# Substitutions in a minibinder against an alphaproteobacterial SCP2 domain

The binder covers a largely helical surface of an SCP2 domain-containing protein from Alphaproteobacteria, where nonpolar side chains lie among polar and charged ones. The 65-residue minibinder meets it with two helices and the loop between them.

Target sequence: MTFEDLSPQQLLSALATYLEKEVSGASPIGAILKFEYPDGGWLVIDGTGSTNRISQKDEDADCVVSLPLETHAQMLRFELDQTTAFREGRMRIKGNIAVALRLAPLISKAFRIPGEDA

Starting binder sequence: MKMTKEEAEEYQKRLIEIADKLKNLSDEILTVMFAANDIILAYEEVDRDEAIEALEEAIEFLEKQ

Here is the predicted structure of the unmutated complex.
């Protein structure tokens, strides 16, 4: 089973769990970063408090990144870099881009779903 | 030779400081910003001299915006 076998809702849930694990113990990003997915759903990282908190609610944010769920999964697996995603029109970004730059170094482990072979 | 983690972290700090001040997010600016960030994140995989040259060029461009 690979992430491509998951429904959009299953993939969104898996990404939310993964991101919480990666960022909950890290330094807060100091702002609100929202990922907005065309097939529905959001992941919001609220780093304005003492920790980074993840939610799936559509909220106002300091920076909004719009991209397909599968594109985001590929990036979090280190299979697609930011420049390529942007140049191919797969990702749009609005607002304070520094917020997105603060997130990237917090991601240390590639995204994987349970039972997935490498 | 590769960049050290400390060198990569210093470039990340410089890039974030520039990004905090930018008000214009043209495609050209975003492309340069993402390219720099990709190099920083891959610091263990890229030749140090090539990485520093590319990063300094990117930062110089971004500081003029």
């Amino acid at each position: 089973m690979t992430f491509e076998d998951l429904s959009p809702q299953q993939l969104l849930s898996a990404l939310a769990t993964y991101l919480e694990k990666e960022v909950s113990g890290a330094s807060p990003i100091g702002a609100i970063l929202k990922f907005e997915y065309p097939d529905g759903g959001w992941l919001v990282i609220d780093g304005t408090g003492s920790t980074n908190r993840i939610s799936q609610k559509d909220e106002d944010a300091d920076c909004v990144v719009s991209l397909p769920l599968e594109t985001h999964a590929q990036m979090l697996r280190f299979e697609l870099d930011q420049t390529t995603a942007f140049r191919e029109g797969r990702m749009r970004i609005k607002g304070n881009i520094a917020v997105a730059l603060r997130l990237a170094p917090l991601i240390s482990k590639a995204f994987r779903i349970p039972g997935e072979d490498a | 030779m590769k960049m050290t983690k400390e060198e990569a972290e210093e470039y990340q700090k410089r890039l974030i400081e520039i990004a905090d001040k930018l008000k214009n997010l043209s495609d050209e600016i975003l492309t340069v910003m993402f390219a720099a960030n990709d190099i920083i994140l891959a610091y263990e995989e890229v030749d140090r001299d090539e990485a520093i040259e590319a990063l300094e060029e990117a930062i110089e461009f971004l500081e003029k915006q």

All structures and binding changes described here are computed, not measured. Binder helix 1 lies against target Ala98, Leu101 and Arg102, while helix 2 crosses a patch that includes target Gln82, Thr83, Phe86 and Ile97. Residues not marked as the target's belong to the binder. Each mutant is compared with its parent, the best design up to that point.

## Asp38Pro

With Asp38Pro, affinity for the target is predicted to decrease. Asp38, in helix 2, hydrogen-bonds to the side chains and backbones of target Gln82 and Thr83, whereas proline only grazes target Gln82. Losing these bonds plausibly explains the result, and proline may also strain the helix.

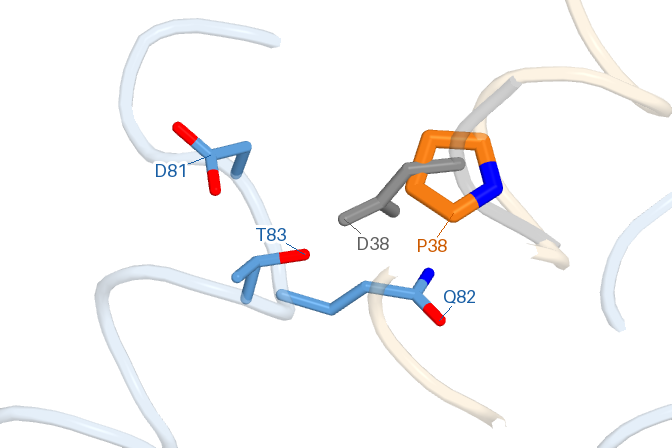
Asp38Pro beside target Asp81, Gln82 and Thr83, with the old side chain gray, the new one orange and target residues blue. Each close-up shows one of several predicted models, with close polar atoms joined by dashes; some don't hold up in repeat predictions, and the text doesn't count them.

## Leu30Ser

Should Leu30Ser be adopted, the target is predicted to be held far more weakly. Leu30, in helix 2, rests against target Phe86, Ile93 and Ile97, but the mutant cannot be placed reliably. A small polar side chain probably leaves this hydrophobic patch poorly covered.

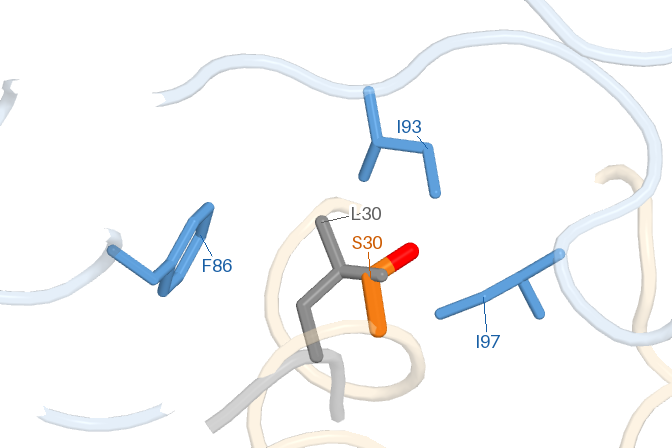
Leu30Ser laid onto the parent's pose, with target Phe86, Ile93 and Ile97.

## Leu41Phe

With Leu41Phe, the binder likely ranks below the parent. The helix 2 leucine contacts target Ala104 and Pro105; phenylalanine keeps the former but trades the latter for target Phe78. The rigid ring may fit this spot less well.

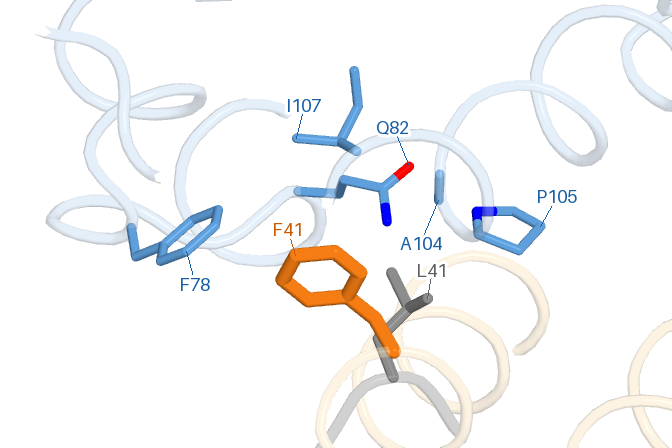
Leu41Phe near target Phe78, Ala104 and Pro105.

## Gln12Val

Gln12Val is predicted to lower affinity. Gln12, in helix 1, hydrogen-bonds to the backbone of target Leu101. Valine instead contacts target Pro105, which Leu41 no longer reaches, and this exchange apparently does not repay the lost bond.

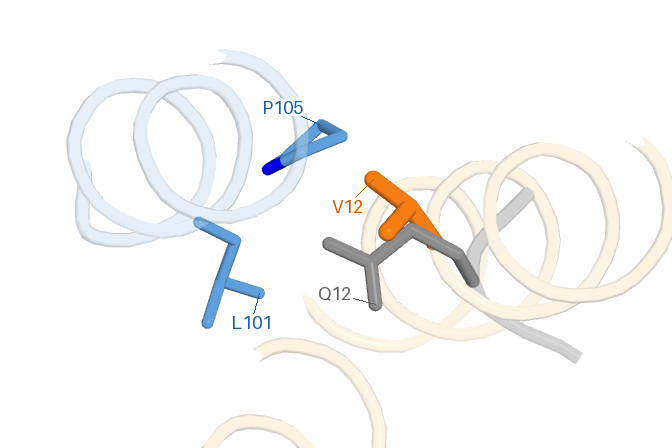
Gln12Val with target Leu101 and Pro105.

## Asp38Tyr

If Asp38Tyr is introduced, a far weaker hold on the target is expected. No dependable binding arrangement emerges. The bulky ring probably cannot reproduce the aspartate's close hydrogen bonds to target Gln82 and Thr83.

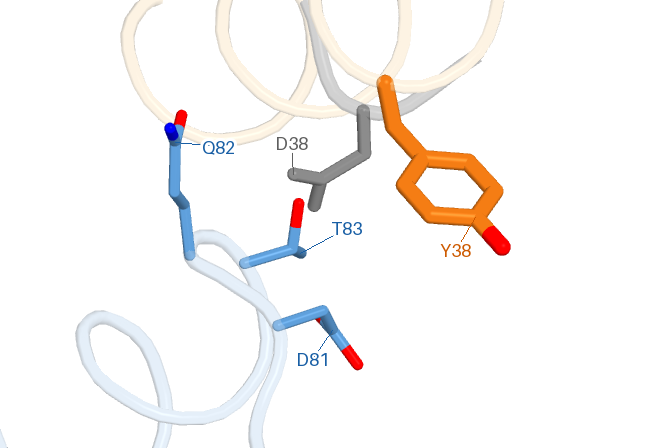
Asp38Tyr beside target Asp81, Gln82 and Thr83.

## Leu30Asp

Carrying Leu30Asp, the binder likely ranks far below the parent. Its position on the target becomes uncertain. Burying a carboxylate against target Phe86, Ile93 and Ile97 would strip away its water without supplying a polar partner.

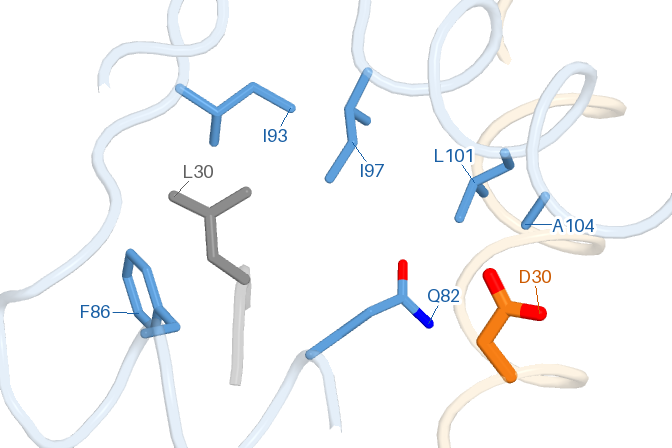
Leu30Asp laid onto the parent's pose, among target residues including Phe86, Ile93 and Ile97.

## Asp20Glu

With Asp20Glu, affinity is expected to increase. This helix 1 position keeps its salt bridge to target Arg102 and gains contact with target Ala98, while Gln12 now touches target Pro105. The extra methylene plausibly adds packing without sacrificing the charge pair. The mutant becomes the parent.

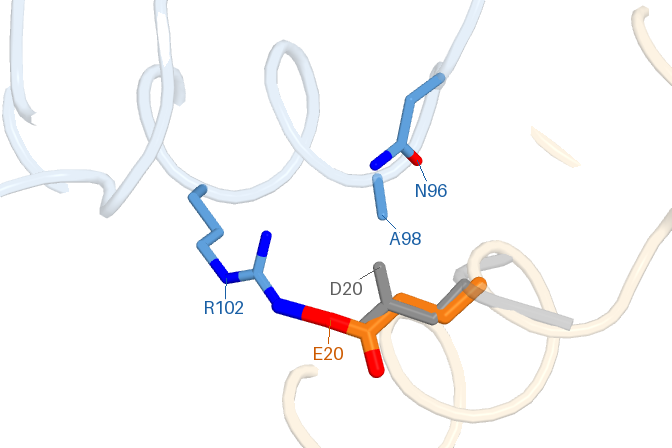
Asp20Glu with target Asn96, Ala98 and Arg102.

## Leu25Val + Asp38Ala + Leu41Tyr

Should Leu25Val + Asp38Ala + Leu41Tyr be adopted, the target is predicted to be held far more weakly. In the parent, loop residue Leu25 contacts target Ile97, Asp38 bonds to target Gln82 and Thr83, and Leu41 meets target Ala104 and Pro105. The mutant yields no trustworthy complex. Removing the carboxylate is a plausible cause, but the three effects cannot be separated.

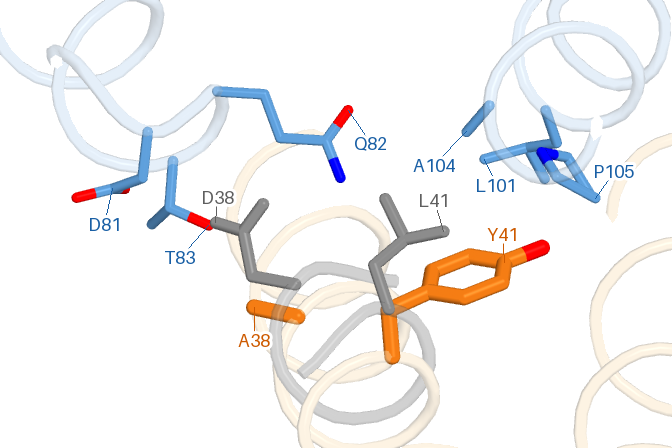
Asp38Ala and Leu41Tyr near target Gln82, Thr83, Ala104 and Pro105.

## Leu30Ile

With Leu30Ile, the binder likely ranks above the parent. Leucine here contacts target Phe86 and Ile93; isoleucine also reaches target Ile97, and Phe34 gains packing against target Thr83. A β-branched shape may suit the patch better. The substitution is carried forward.

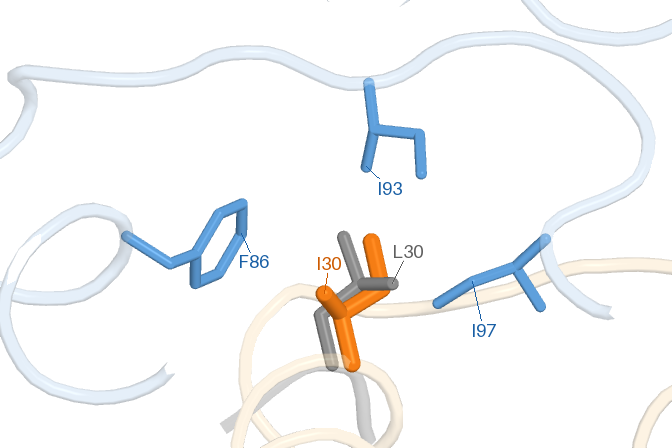
Leu30Ile with target Phe86, Ile93 and Ile97.

## Ile30Val

Ile30Val is predicted to raise affinity. Valine, also nonpolar and β-branched, touches the same target residues, Phe86, Ile93 and Ile97, so the contacts do not explain the gain. This mutant becomes the parent.

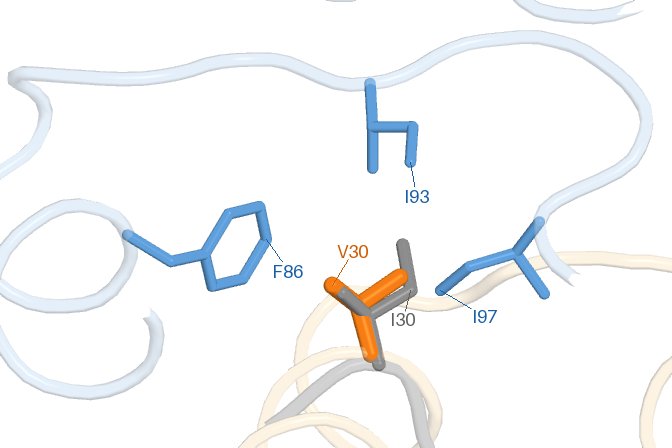
Ile30Val with target Phe86, Ile93 and Ile97.

## Leu25Pro + Val30Ile + Asn37Gln

If Leu25Pro + Val30Ile + Asn37Gln is introduced, a tighter hold on the target is expected. In helix 2, Gln37 keeps the asparagine's hydrogen bond to target Gln82 and adds one to the backbone of target Leu101, a residue that Phe34 now contacts in place of Met33. Pro25 only skims target Ile97, and position 30 loses target Ile93. The longer amide may outweigh these losses, although no mutant isolates it. All three substitutions are carried forward.

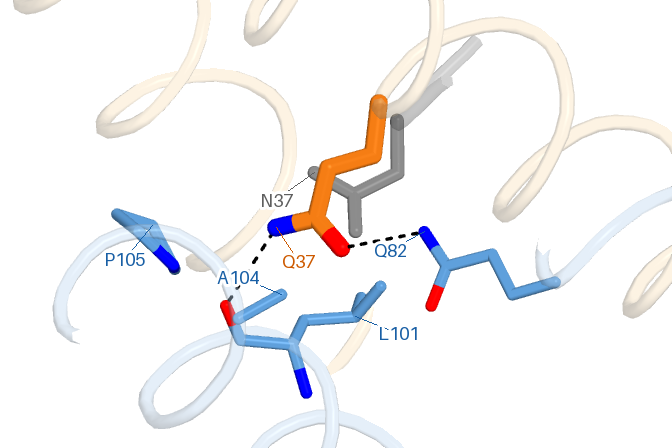
Asn37Gln with target Gln82, Leu101, Ala104 and Pro105.

## Asp27Leu

With Asp27Leu, the binder likely ranks alongside the parent. Both side chains lie against target Phe86 from helix 2, suggesting that this contact does not depend on charge. Asp27 is retained.

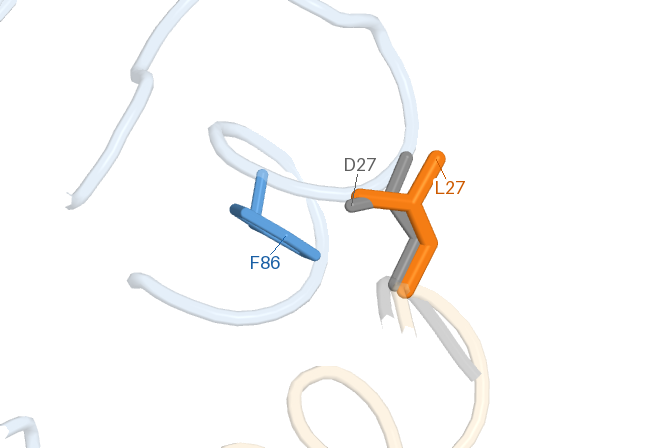
Asp27Leu beside target Phe86.

## Asp27Phe

Asp27Phe is expected to leave affinity about the same. The ring keeps the contact with target Phe86 and adds target Arg87, without evident benefit. The parent is unchanged.

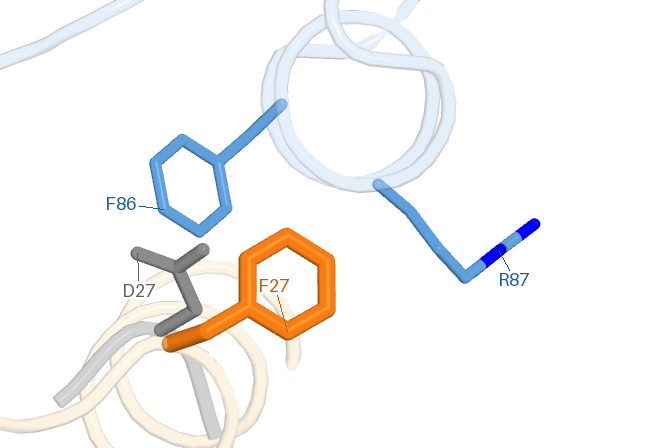
Asp27Phe beside target Phe86 and Arg87.

## Ala19Asp

Should Ala19Asp be adopted, the target is predicted to be held more weakly. Ala19, in helix 1, sits against target Ala98. Aspartate bonds to that residue's backbone and also reaches target Ile97 and Leu101, but Glu20 loses target Ala98 and Phe34 loses target Ile97. A charge among nonpolar groups probably costs more than the new bond returns.

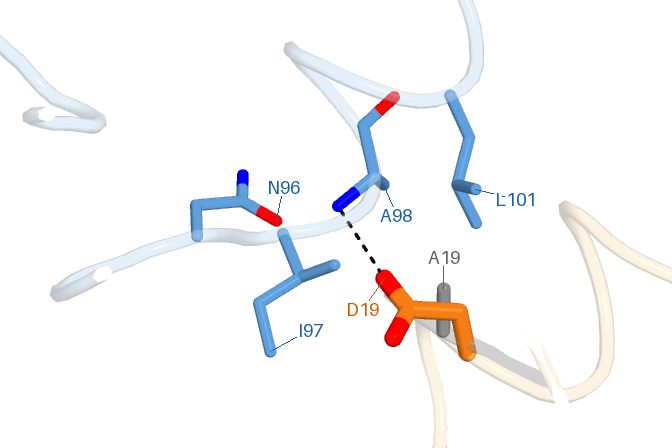
Ala19Asp with target Asn96, Ile97, Ala98 and Leu101.

## Val32Ala

Carrying Val32Ala, the binder likely ranks level with the parent. Neither residue at this helix 2 position makes a persistent contact with the target, and Val32 stays.

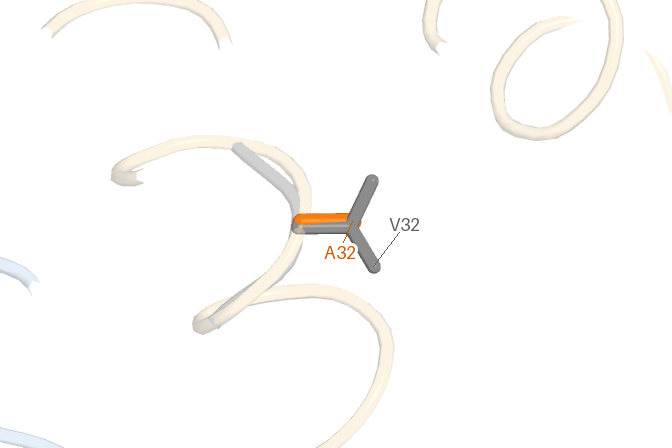
Val32Ala, with no target residue close enough to be drawn.

## Glu20Val

With Glu20Val, predicted affinity changes little. Glutamate pairs with target Arg102, contacts target Ala98 and, in this parent, hydrogen-bonds to target Asn96. Valine merely brushes the first two. The contacts do not explain this tolerance, which suggests that the salt bridge is dispensable here. Glu20 is kept.

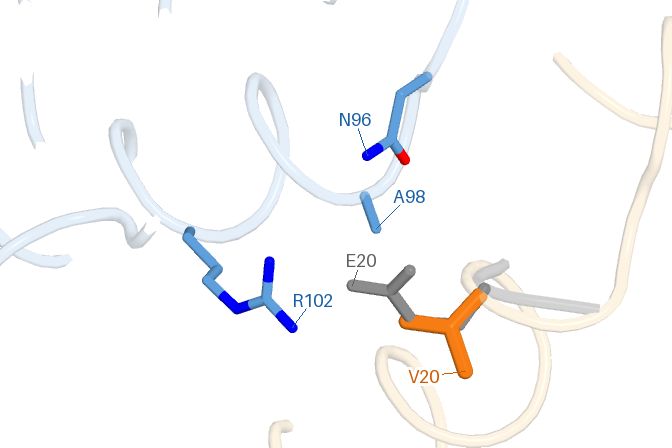
Glu20Val with target Asn96, Ala98 and Arg102.

## Ile30Val + Asp38His + Leu41Thr

If Ile30Val + Asp38His + Leu41Thr is introduced, a far weaker hold on the target is expected. Val30 preserves contact with target Phe86 and Ile97. His38 loses the hydrogen bonds to target Gln82 and Thr83, while Thr41 gives up target Pro105 and scarcely reaches target Ala104. Since Ile30Val alone is favorable in an earlier parent, the other two substitutions are the likelier causes.

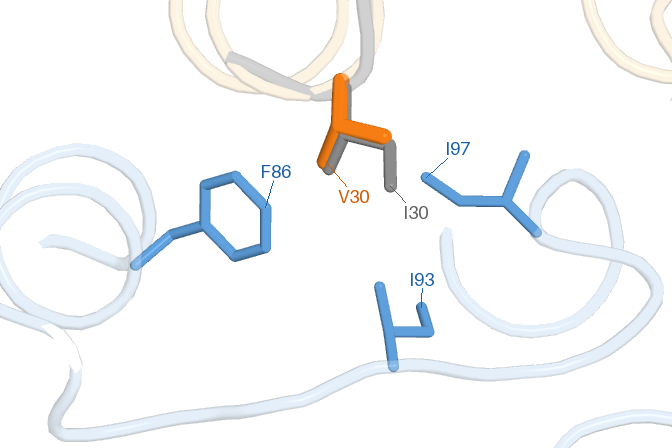
Ile30Val with target Phe86, Ile93 and Ile97.

## The resulting design and its interface

The best design carries Asp20Glu + Leu25Pro + Leu30Ile + Asn37Gln relative to the start. It is predicted to bind far better, with a confidently modelled interface.

Final binder sequence: MKMTKEEAEEYQKRLIEIAEKLKNPSDEIITVMFAAQDIILAYEEVDRDEAIEALEEAIEFLEKQ

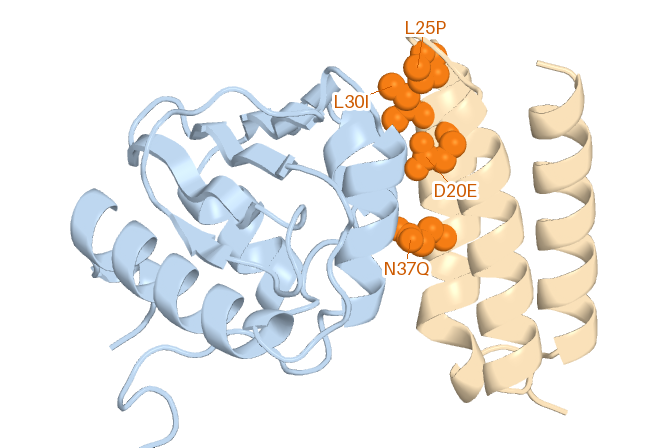
The final complex, with the target pale blue, the binder pale orange and side chains that differ from the start as orange spheres.

The predictions favor a nonpolar center flanked by hydrogen bonds. Position 30 does best with isoleucine or valine against target Phe86 and Ile97. Beside it, Phe34 spans much of the site, and Leu15 and Ile16 cover target Leu101, although these three positions are untested. The favored polar groups are Asp38, facing target Gln82 and Thr83 despite the nearby like charge of target Asp81, and Gln12, facing the backbone of target Leu101. Gln37 reaches the same backbone but is supported only in combination.

The predictions also prefer leucine at position 41, alanine over aspartate at 19, and glutamate over aspartate at 20, where valine does about as well as glutamate. Positions 27 and 32 tolerate the substitutions tried. The changes to avoid are a polar or charged residue at 30, a carboxylate at 19, an aromatic ring at 41, and any that remove the hydrogen bonds at 12 or 38.